Student: The target is a GNAT family acetyltransferase from the Terrabacteria group, and the binder is a nanobody aimed at a surface helix.

Target sequence: MSELVVIREMQEKDILALDTQFVQQGWPSRQEILMNYLEEQLVKQRTVFVAEKKATLLGYVTLLPLAKEGPFKNLYPEIADFNVFLPFQKQGVGRLLLNRAENVAKSYADTVSLGVGLHPGYGAAQRLYIKQGYVPDGSGVWFQNKQLKPNERCVNDDELVLYLSKKL

Starting nanobody: QVKLEESGGGLVQAGGSLRLSCAASGRTDSINLMGWFRQTPGKERELVAAIIISRNRIHYADSVKGRFTISRDNAKSTVYLQMNSLKPEDTAVYYCAAHLADESGKYWGPGTQVTVSS

Predicted complex (target, then binder):
Amino acid sequence: MSELVVIREMQEKDILALDTQFVQQGWPSRQEILMNYLEEQLVKQRTVFVAEKKATLLGYVTLLPLAKEGPFKNLYPEIADFNVFLPFQKQGVGRLLLNRAENVAKSYADTVSLGVGLHPGYGAAQRLYIKQGYVPDGSGVWFQNKQLKPNERCVNDDELVLYLSKKL
Amino acid sequence: QVKLEESGGGLVQAGGSLRLSCAASGRTDSINLMGWFRQTPGKERELVAAIIISRNRIHYADSVKGRFTISRDNAKSTVYLQMNSLKPEDTAVYYCAAHLADESGKYWGPGTQVTVSS
């Protein structure tokens, strides 16, 4: 048996296993979302990378060939929906997933982008992205896919986003 | 294993029409996707049109919506691409693709050249 973490593309059989990890942690089922991702992967509109160790799925991340929203819309590929399951956090899995997505993006682009939330649940992701060389784009925060103006009201939920990029 | 064979490519003037066919043989009962991708020199293969069979979902590239129609003959494991209002920008090698639900990659046909002259 391999003791190494393997990063590979998601297969249909992975969807039940990934969804089980979400439900076991008390998180909402993502089965429909993961099926949509598989469909997009089949038509080359998204790639999904999974992290696997001893047939256990540790996490996943997706890569869009071009960002669909935010300041990098239609400019750069985007890393999105980055998840490492709770039992496997702080073991370098996130870095491995990011490195793979970056390496794939490098084959066709000079820059890769991402968005990160601002509430405390995103703190670890923010730190990881900065350590990996991501830099804010300077447009400030975005809310519900629109740039937020000074003094404009918002909700500090998952739709309040800071966008970053990294030269590959 | 799945084997794919395209037909129907060729030379056509701008504004004209072509119909591509792709027949699959082998493990056709396991096919979850059939469709077309195209490639010009120096670029990656890009989506043209595809059918996700298990979900009865059709995808088109934005550049071909309204001009191209993909259809499927379930009984023959064959897909068709009706290409209308062709433009010089549609010039490419068109590849039939199929994906099996239990595999990670795609099977590809040998490709058929479509050339649209101005």

What is the site like?

Tutor: The target helix offers acidic Glu32 and Glu39, then hydrophobic Leu42 and Val43. Numbering is sequential along each chain, not by an antibody scheme. All structures and binding effects here are computed, not measured.

Student: What happens with leucine in place of Ala50, isoleucine in place of Arg55 and leucine in place of Arg57, in the binder's CDR2?

Tutor: Ala50 grazes target Val43. Both arginines form salt bridges with target Glu39, and Arg55 also reaches Glu32, Met35 and Asn36. The modelled interface deteriorates sharply, leaving no reliable pose. Lost charge pairing is a likely cause.

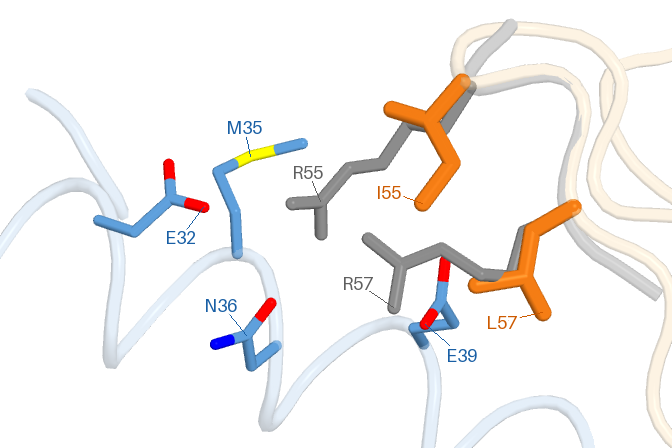
The mutations to Ile55 and Leu57 are overlaid on the earlier pose, with old side chains gray, new ones orange, and target Glu32, Met35, Asn36 and Glu39 blue. Here and below, any dashes link polar atoms that lie close in one sampled model; only those that persist from model to model count as bonds in the text.

Student: And tyrosine in place of Arg55, with alanine in place of Arg57?

Tutor: These remove the same salt bridges. Again the modelled interface deteriorates greatly, with no dependable placement. Tyrosine can hydrogen bond, but probably cannot stand in for a positive charge.

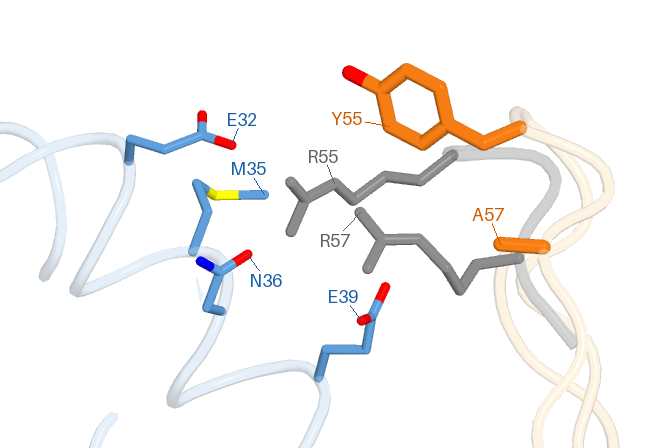
The mutations to Tyr55 and Ala57 are overlaid on the earlier pose near target Glu32 and Glu39.

Student: What about tyrosine in place of Ile52 alone?

Tutor: Ile52, in CDR2, rests against target Glu39. This step makes the modelled interface deteriorate badly. No trustworthy pose shows why, though tyrosine's hydroxyl may be hard to accommodate here.

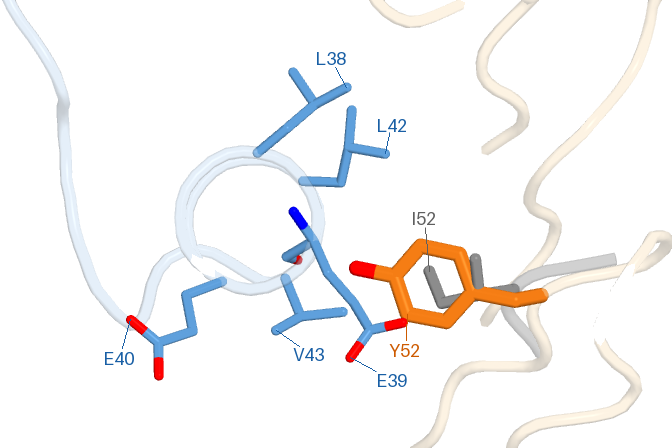
Tyrosine in place of Ile52 is overlaid on the earlier pose near target Glu39, Leu42 and Val43.

Student: In CDR3, what about threonine in place of Ser104 and histidine in place of Lys106?

Tutor: Ser104 brushes target Gln11, while Lys106 lies against target Leu42 and hydrogen bonds to its backbone. The modelled interface improves, making this the best design so far. Thr104 has no lasting contact, but His106 keeps both Leu42 interactions and adds target Lys44. A mostly neutral ring may suit that positive neighbour better than lysine does.

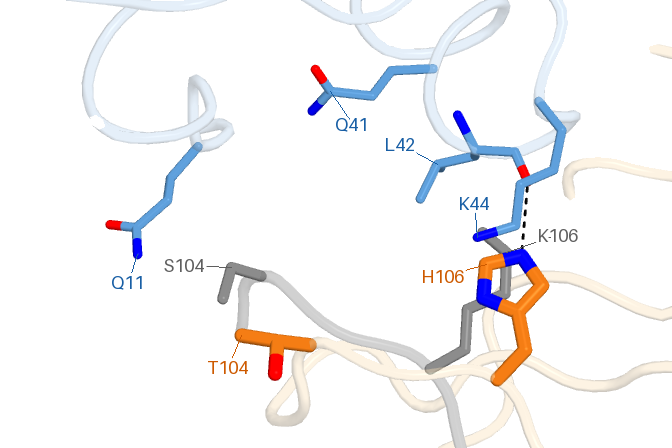
The mutations to His106 and Thr104 appear with target Gln11, Leu42 and Lys44.

Student: From there, what about isoleucine in place of Leu33, valine in place of Ile52 and arginine in place of His59?

Tutor: Leu33, in CDR1, touches target Leu42, and Ile52 now meets both Glu39 and Leu42. His59, in CDR2, hydrogen bonds to target Glu39 and touches Val43. The modelled interface deteriorates severely, and the pose becomes uncertain. Reshaping these side chains may spoil the fit around the helix.

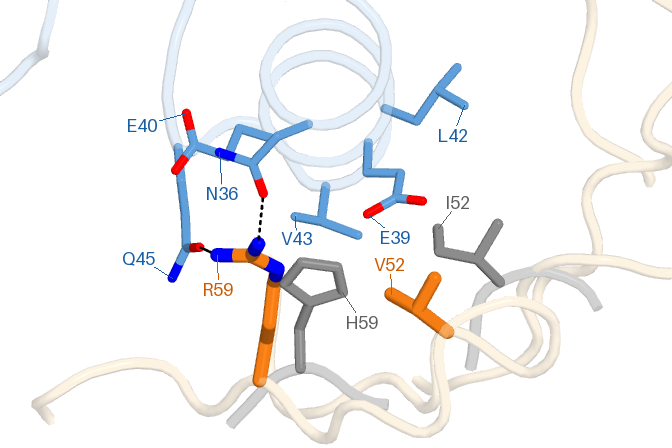
The mutations to Arg59 and Val52 appear with target Glu39, Leu42 and Val43.

Student: And tryptophan in place of Leu33, with leucine in place of both Arg55 and His59?

Tutor: The old residues hold target Leu42, Val43 and the helix's glutamates. A large deterioration of the modelled interface follows, without a credible pose. Lost polar partners for Glu39 or tryptophan's bulk could be responsible.

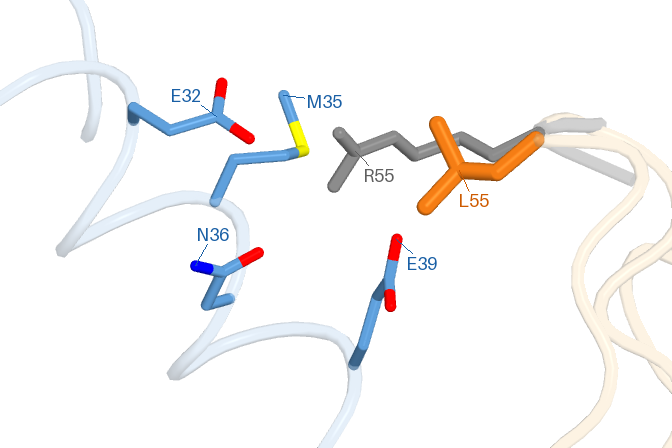
Leucine in place of Arg55 is overlaid on the earlier pose near target Glu32 and Glu39.

Student: What of serine in place of Ala50, threonine in place of Ile52 and leucine in place of Arg55?

Tutor: Ala50 and Ile52 face the target's hydrophobic pair, and Arg55 its glutamates. The modelled interface deteriorates steeply, and no clear pose emerges. The chemistry seems reversed, with hydroxyls facing hydrocarbon and hydrocarbon facing charge.

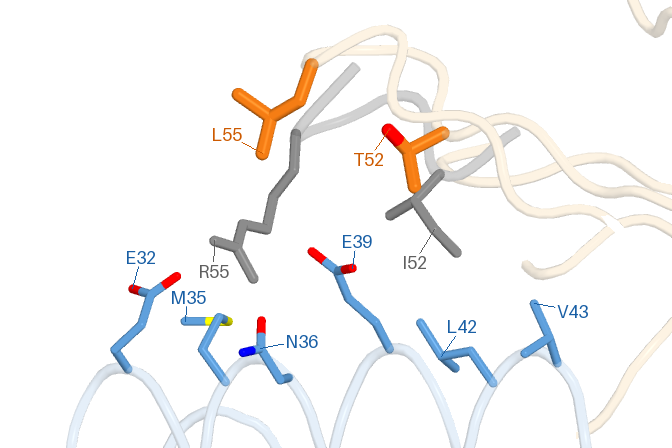
The mutations to Leu55 and Thr52 are overlaid on the earlier pose near target Glu39 and Leu42.

Student: How about phenylalanine in place of both Leu33 and Ala101, and serine in place of Thr104?

Tutor: Leu33 touches target Leu42, while neither CDR3 residue has a steady partner. The modelled interface improves, and all three mutations are kept. Phe33 still meets Leu42. Phe101 lies against target Glu12 and Lys13, with hydrogen bonds between the backbones, and the restored Ser104 bonds to target Gln11 and the Glu9 backbone. Binder Asn32, Ser54 and Asp102 also engage this region, so the gain plausibly comes from gripping a second patch.

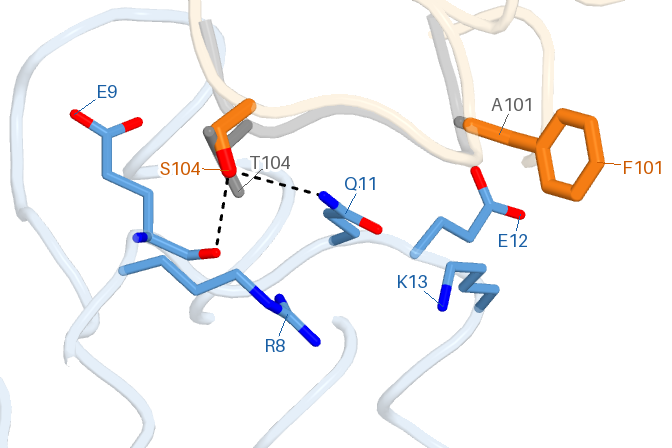
The mutations to Phe101 and Ser104 appear near target Glu9, Gln11, Glu12 and Lys13, with the old binder overlaid on the new pose.

Student: And serine in place of Asn32, phenylalanine in place of Ile52 and valine in place of His99?

Tutor: Asn32, in CDR1, hydrogen bonds to target Glu12. Ile52 touches target Glu39 and shares Leu42 with CDR3's His99. The modelled interface improves, giving a new best design so far. Ser32 and Val99 preserve their predecessors' contacts, and Phe52 and Phe33 extend to target Val43. Fuller hydrophobic cover may outweigh the loss of His59's contacts and Ser104's bond to target Glu9.

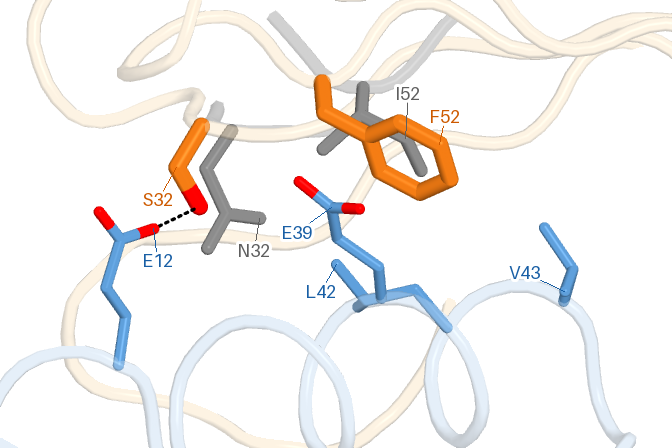
The mutations to Phe52 and Ser32 appear with target Glu12, Glu39, Leu42 and Val43.

Student: What about methionine in place of Phe52 and leucine in place of Asp102?

Tutor: Phe52 spans target Glu39, Leu42 and Val43. Asp102 touches target Lys13 and makes a backbone hydrogen bond with Gln11. The modelled interface deteriorates heavily, leaving the pose unresolved. Perhaps it needs the rigid ring, the negative charge near Lys13, or both.

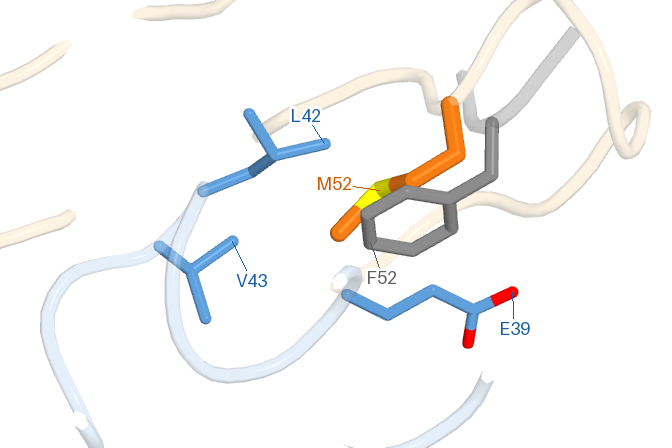
Methionine in place of Phe52 appears with target Glu39, Leu42 and Val43.

Student: And glycine in place of both Ser32 and Ser54, with arginine in place of Phe33?

Tutor: Both serines hydrogen bond to target Glu12, and Phe33 covers target Leu42 and Val43. Here the modelled interface deteriorates drastically, with no convincing pose. Removing two hydroxyls and putting charge against a hydrophobic patch could each contribute.

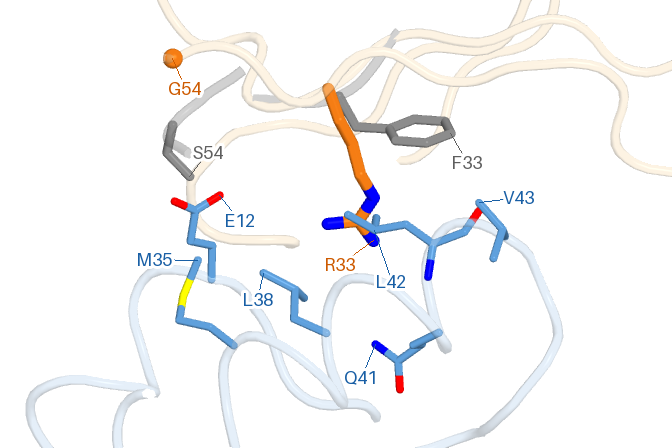
The mutations to Arg33 and Gly54 are overlaid on the earlier pose near target Glu12, Leu42 and Val43.

Student: What of glutamine in place of Ser54, isoleucine in place of Val99 and arginine in place of Ser104?

Tutor: Their target partners are Glu12, Leu42 and Glu9, respectively. The modelled interface deteriorates greatly, and the binder cannot be placed reliably. Each replacement is larger, so crowding is possible.

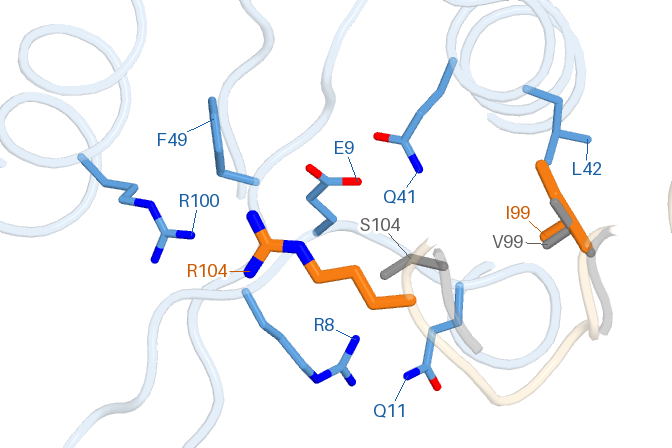
The mutations to Arg104 and Ile99 are overlaid on the earlier pose near target Arg8, Glu9 and Leu42.

Student: And aspartate in place of Gly105?

Tutor: This CDR3 glycine has no stable target contact. The modelled interface improves, and the mutation is carried forward. Asp105 has no steady partner either, and binder Arg55 loses its packing against target Glu39 while keeping the salt bridge. The contacts do not explain the gain.

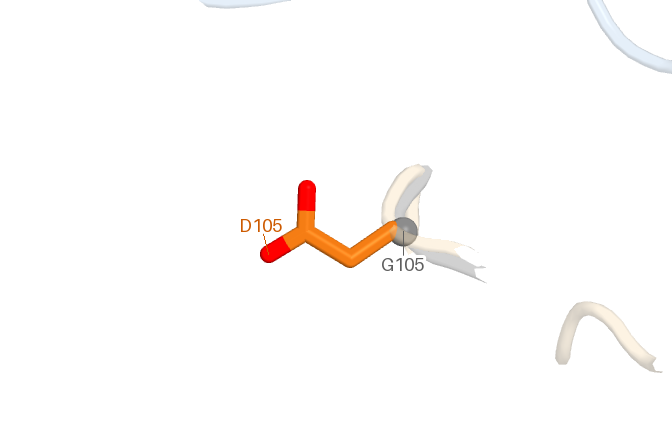
Aspartate in place of Gly105 appears with no target residue near enough to draw.

Student: How about valine in place of both Ala50 and Phe101, and tyrosine in place of His106?

Tutor: Ala50 skims target Val43, Phe101 holds target Glu12 and Lys13, and His106 meets target Leu42 and Lys44. The modelled interface deteriorates sharply. Val50 adds nothing, Val101 keeps the backbone bonds but loses Lys13 packing, and Tyr106 only grazes Leu42. Binder Phe33 and Val99 also lose contacts, which probably outweighs gains by Arg55 and His59.

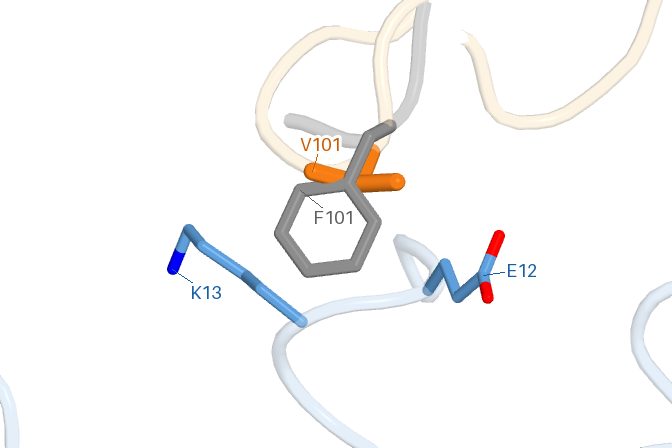
Valine in place of Phe101 appears with target Glu12 and Lys13.

Student: What about lysine in place of Phe101 and glutamine in place of Asp102?

Tutor: The old pair holds target Gln11 through Lys13. With this step the modelled interface deteriorates. Gln102 preserves the aspartate's contacts, but Lys101 keeps only the backbone bond to target Glu12, suggesting that the ring's packing is missed.

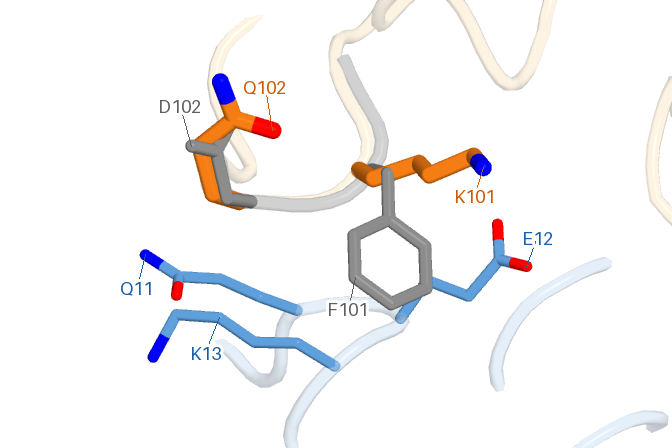
The mutations to Lys101 and Gln102 appear with target Gln11, Glu12 and Lys13.

Student: And methionine in place of Ala50, with tyrosine in place of Phe52?

Tutor: Ala50 hardly reaches target Val43, which Phe52 covers along with Glu39 and Leu42. The modelled interface deteriorates severely. Met50 touches Leu42, while Tyr52 leaves the hydrophobic pair and hydrogen bonds to target Glu12. Binder His106 loses its bond to Leu42. The hydroxyl may draw the ring away, or methionine may displace it.

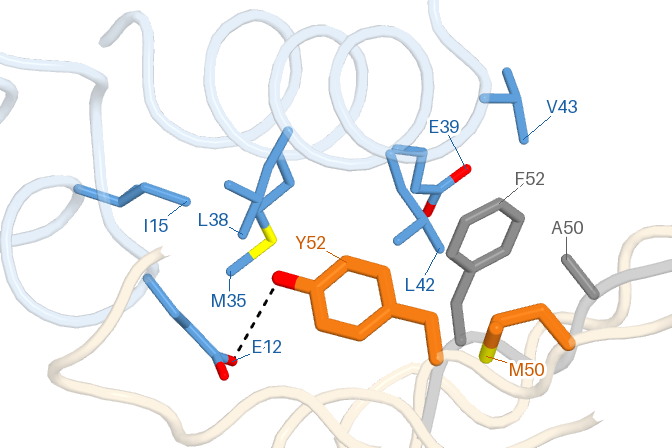
The mutations to Tyr52 and Met50 appear with target Glu12, Glu39, Leu42 and Val43.

Student: What of tyrosine in place of Arg55 and leucine in place of Phe101?

Tutor: Arg55 engages target Met35, Asn36 and Glu39, and Phe101 covers target Glu12 and Lys13. The modelled interface deteriorates by a wide margin. Tyr55 touches Met35 and hydrogen bonds to Glu39, but lacks the salt bridge and the Asn36 bond. Leu101 retains only the backbone bond to Glu12. Both sets of losses probably matter.

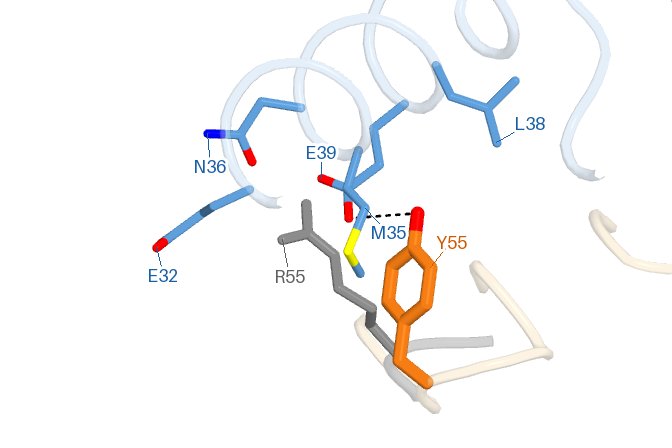
Tyrosine in place of Arg55 appears with target Met35, Asn36 and Glu39.

Student: Which design is best overall?

Tutor: The one carrying Ser32, Phe33, Phe52, Val99, Phe101, Asp105 and His106. Its modelled interface is confidently predicted and greatly improved over the start.

Final sequence: QVKLEESGGGLVQAGGSLRLSCAASGRTDSISFMGWFRQTPGKERELVAAIFISRNRIHYADSVKGRFTISRDNAKSTVYLQMNSLKPEDTAVYYCAAVLFDESDHYWGPGTQVTVSS

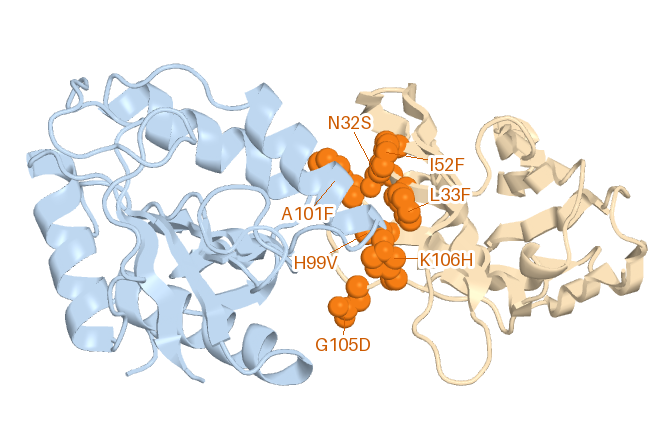
The whole final complex shows the target in pale blue and the binder in pale orange, with side chains that differ from the start as orange spheres.

Student: So what does this target want from a binder?

Tutor: The predictions favor close hydrophobic cover of target Leu42 and Val43, supplied by binder Phe33, Phe52, Val99 and framework Leu47. Binder His106 bonds to the Leu42 backbone and joins framework Phe37 against target Lys44. Opposite target Glu39, they favor the positive charges of Arg55 and Arg57.

At the second patch, they favor an aromatic ring at binder position 101 against target Glu12 and Lys13, with small polar side chains at binder positions 32, 54, 102 and 104. Asp105 helps for reasons the contacts leave open.

They disfavor removing those arginines, tyrosine at 52, charge at 33 and larger residues at 50. Only Tyr52 and Asp105 are tested alone, so the other preferences are inferred from contacts and grouped mutations.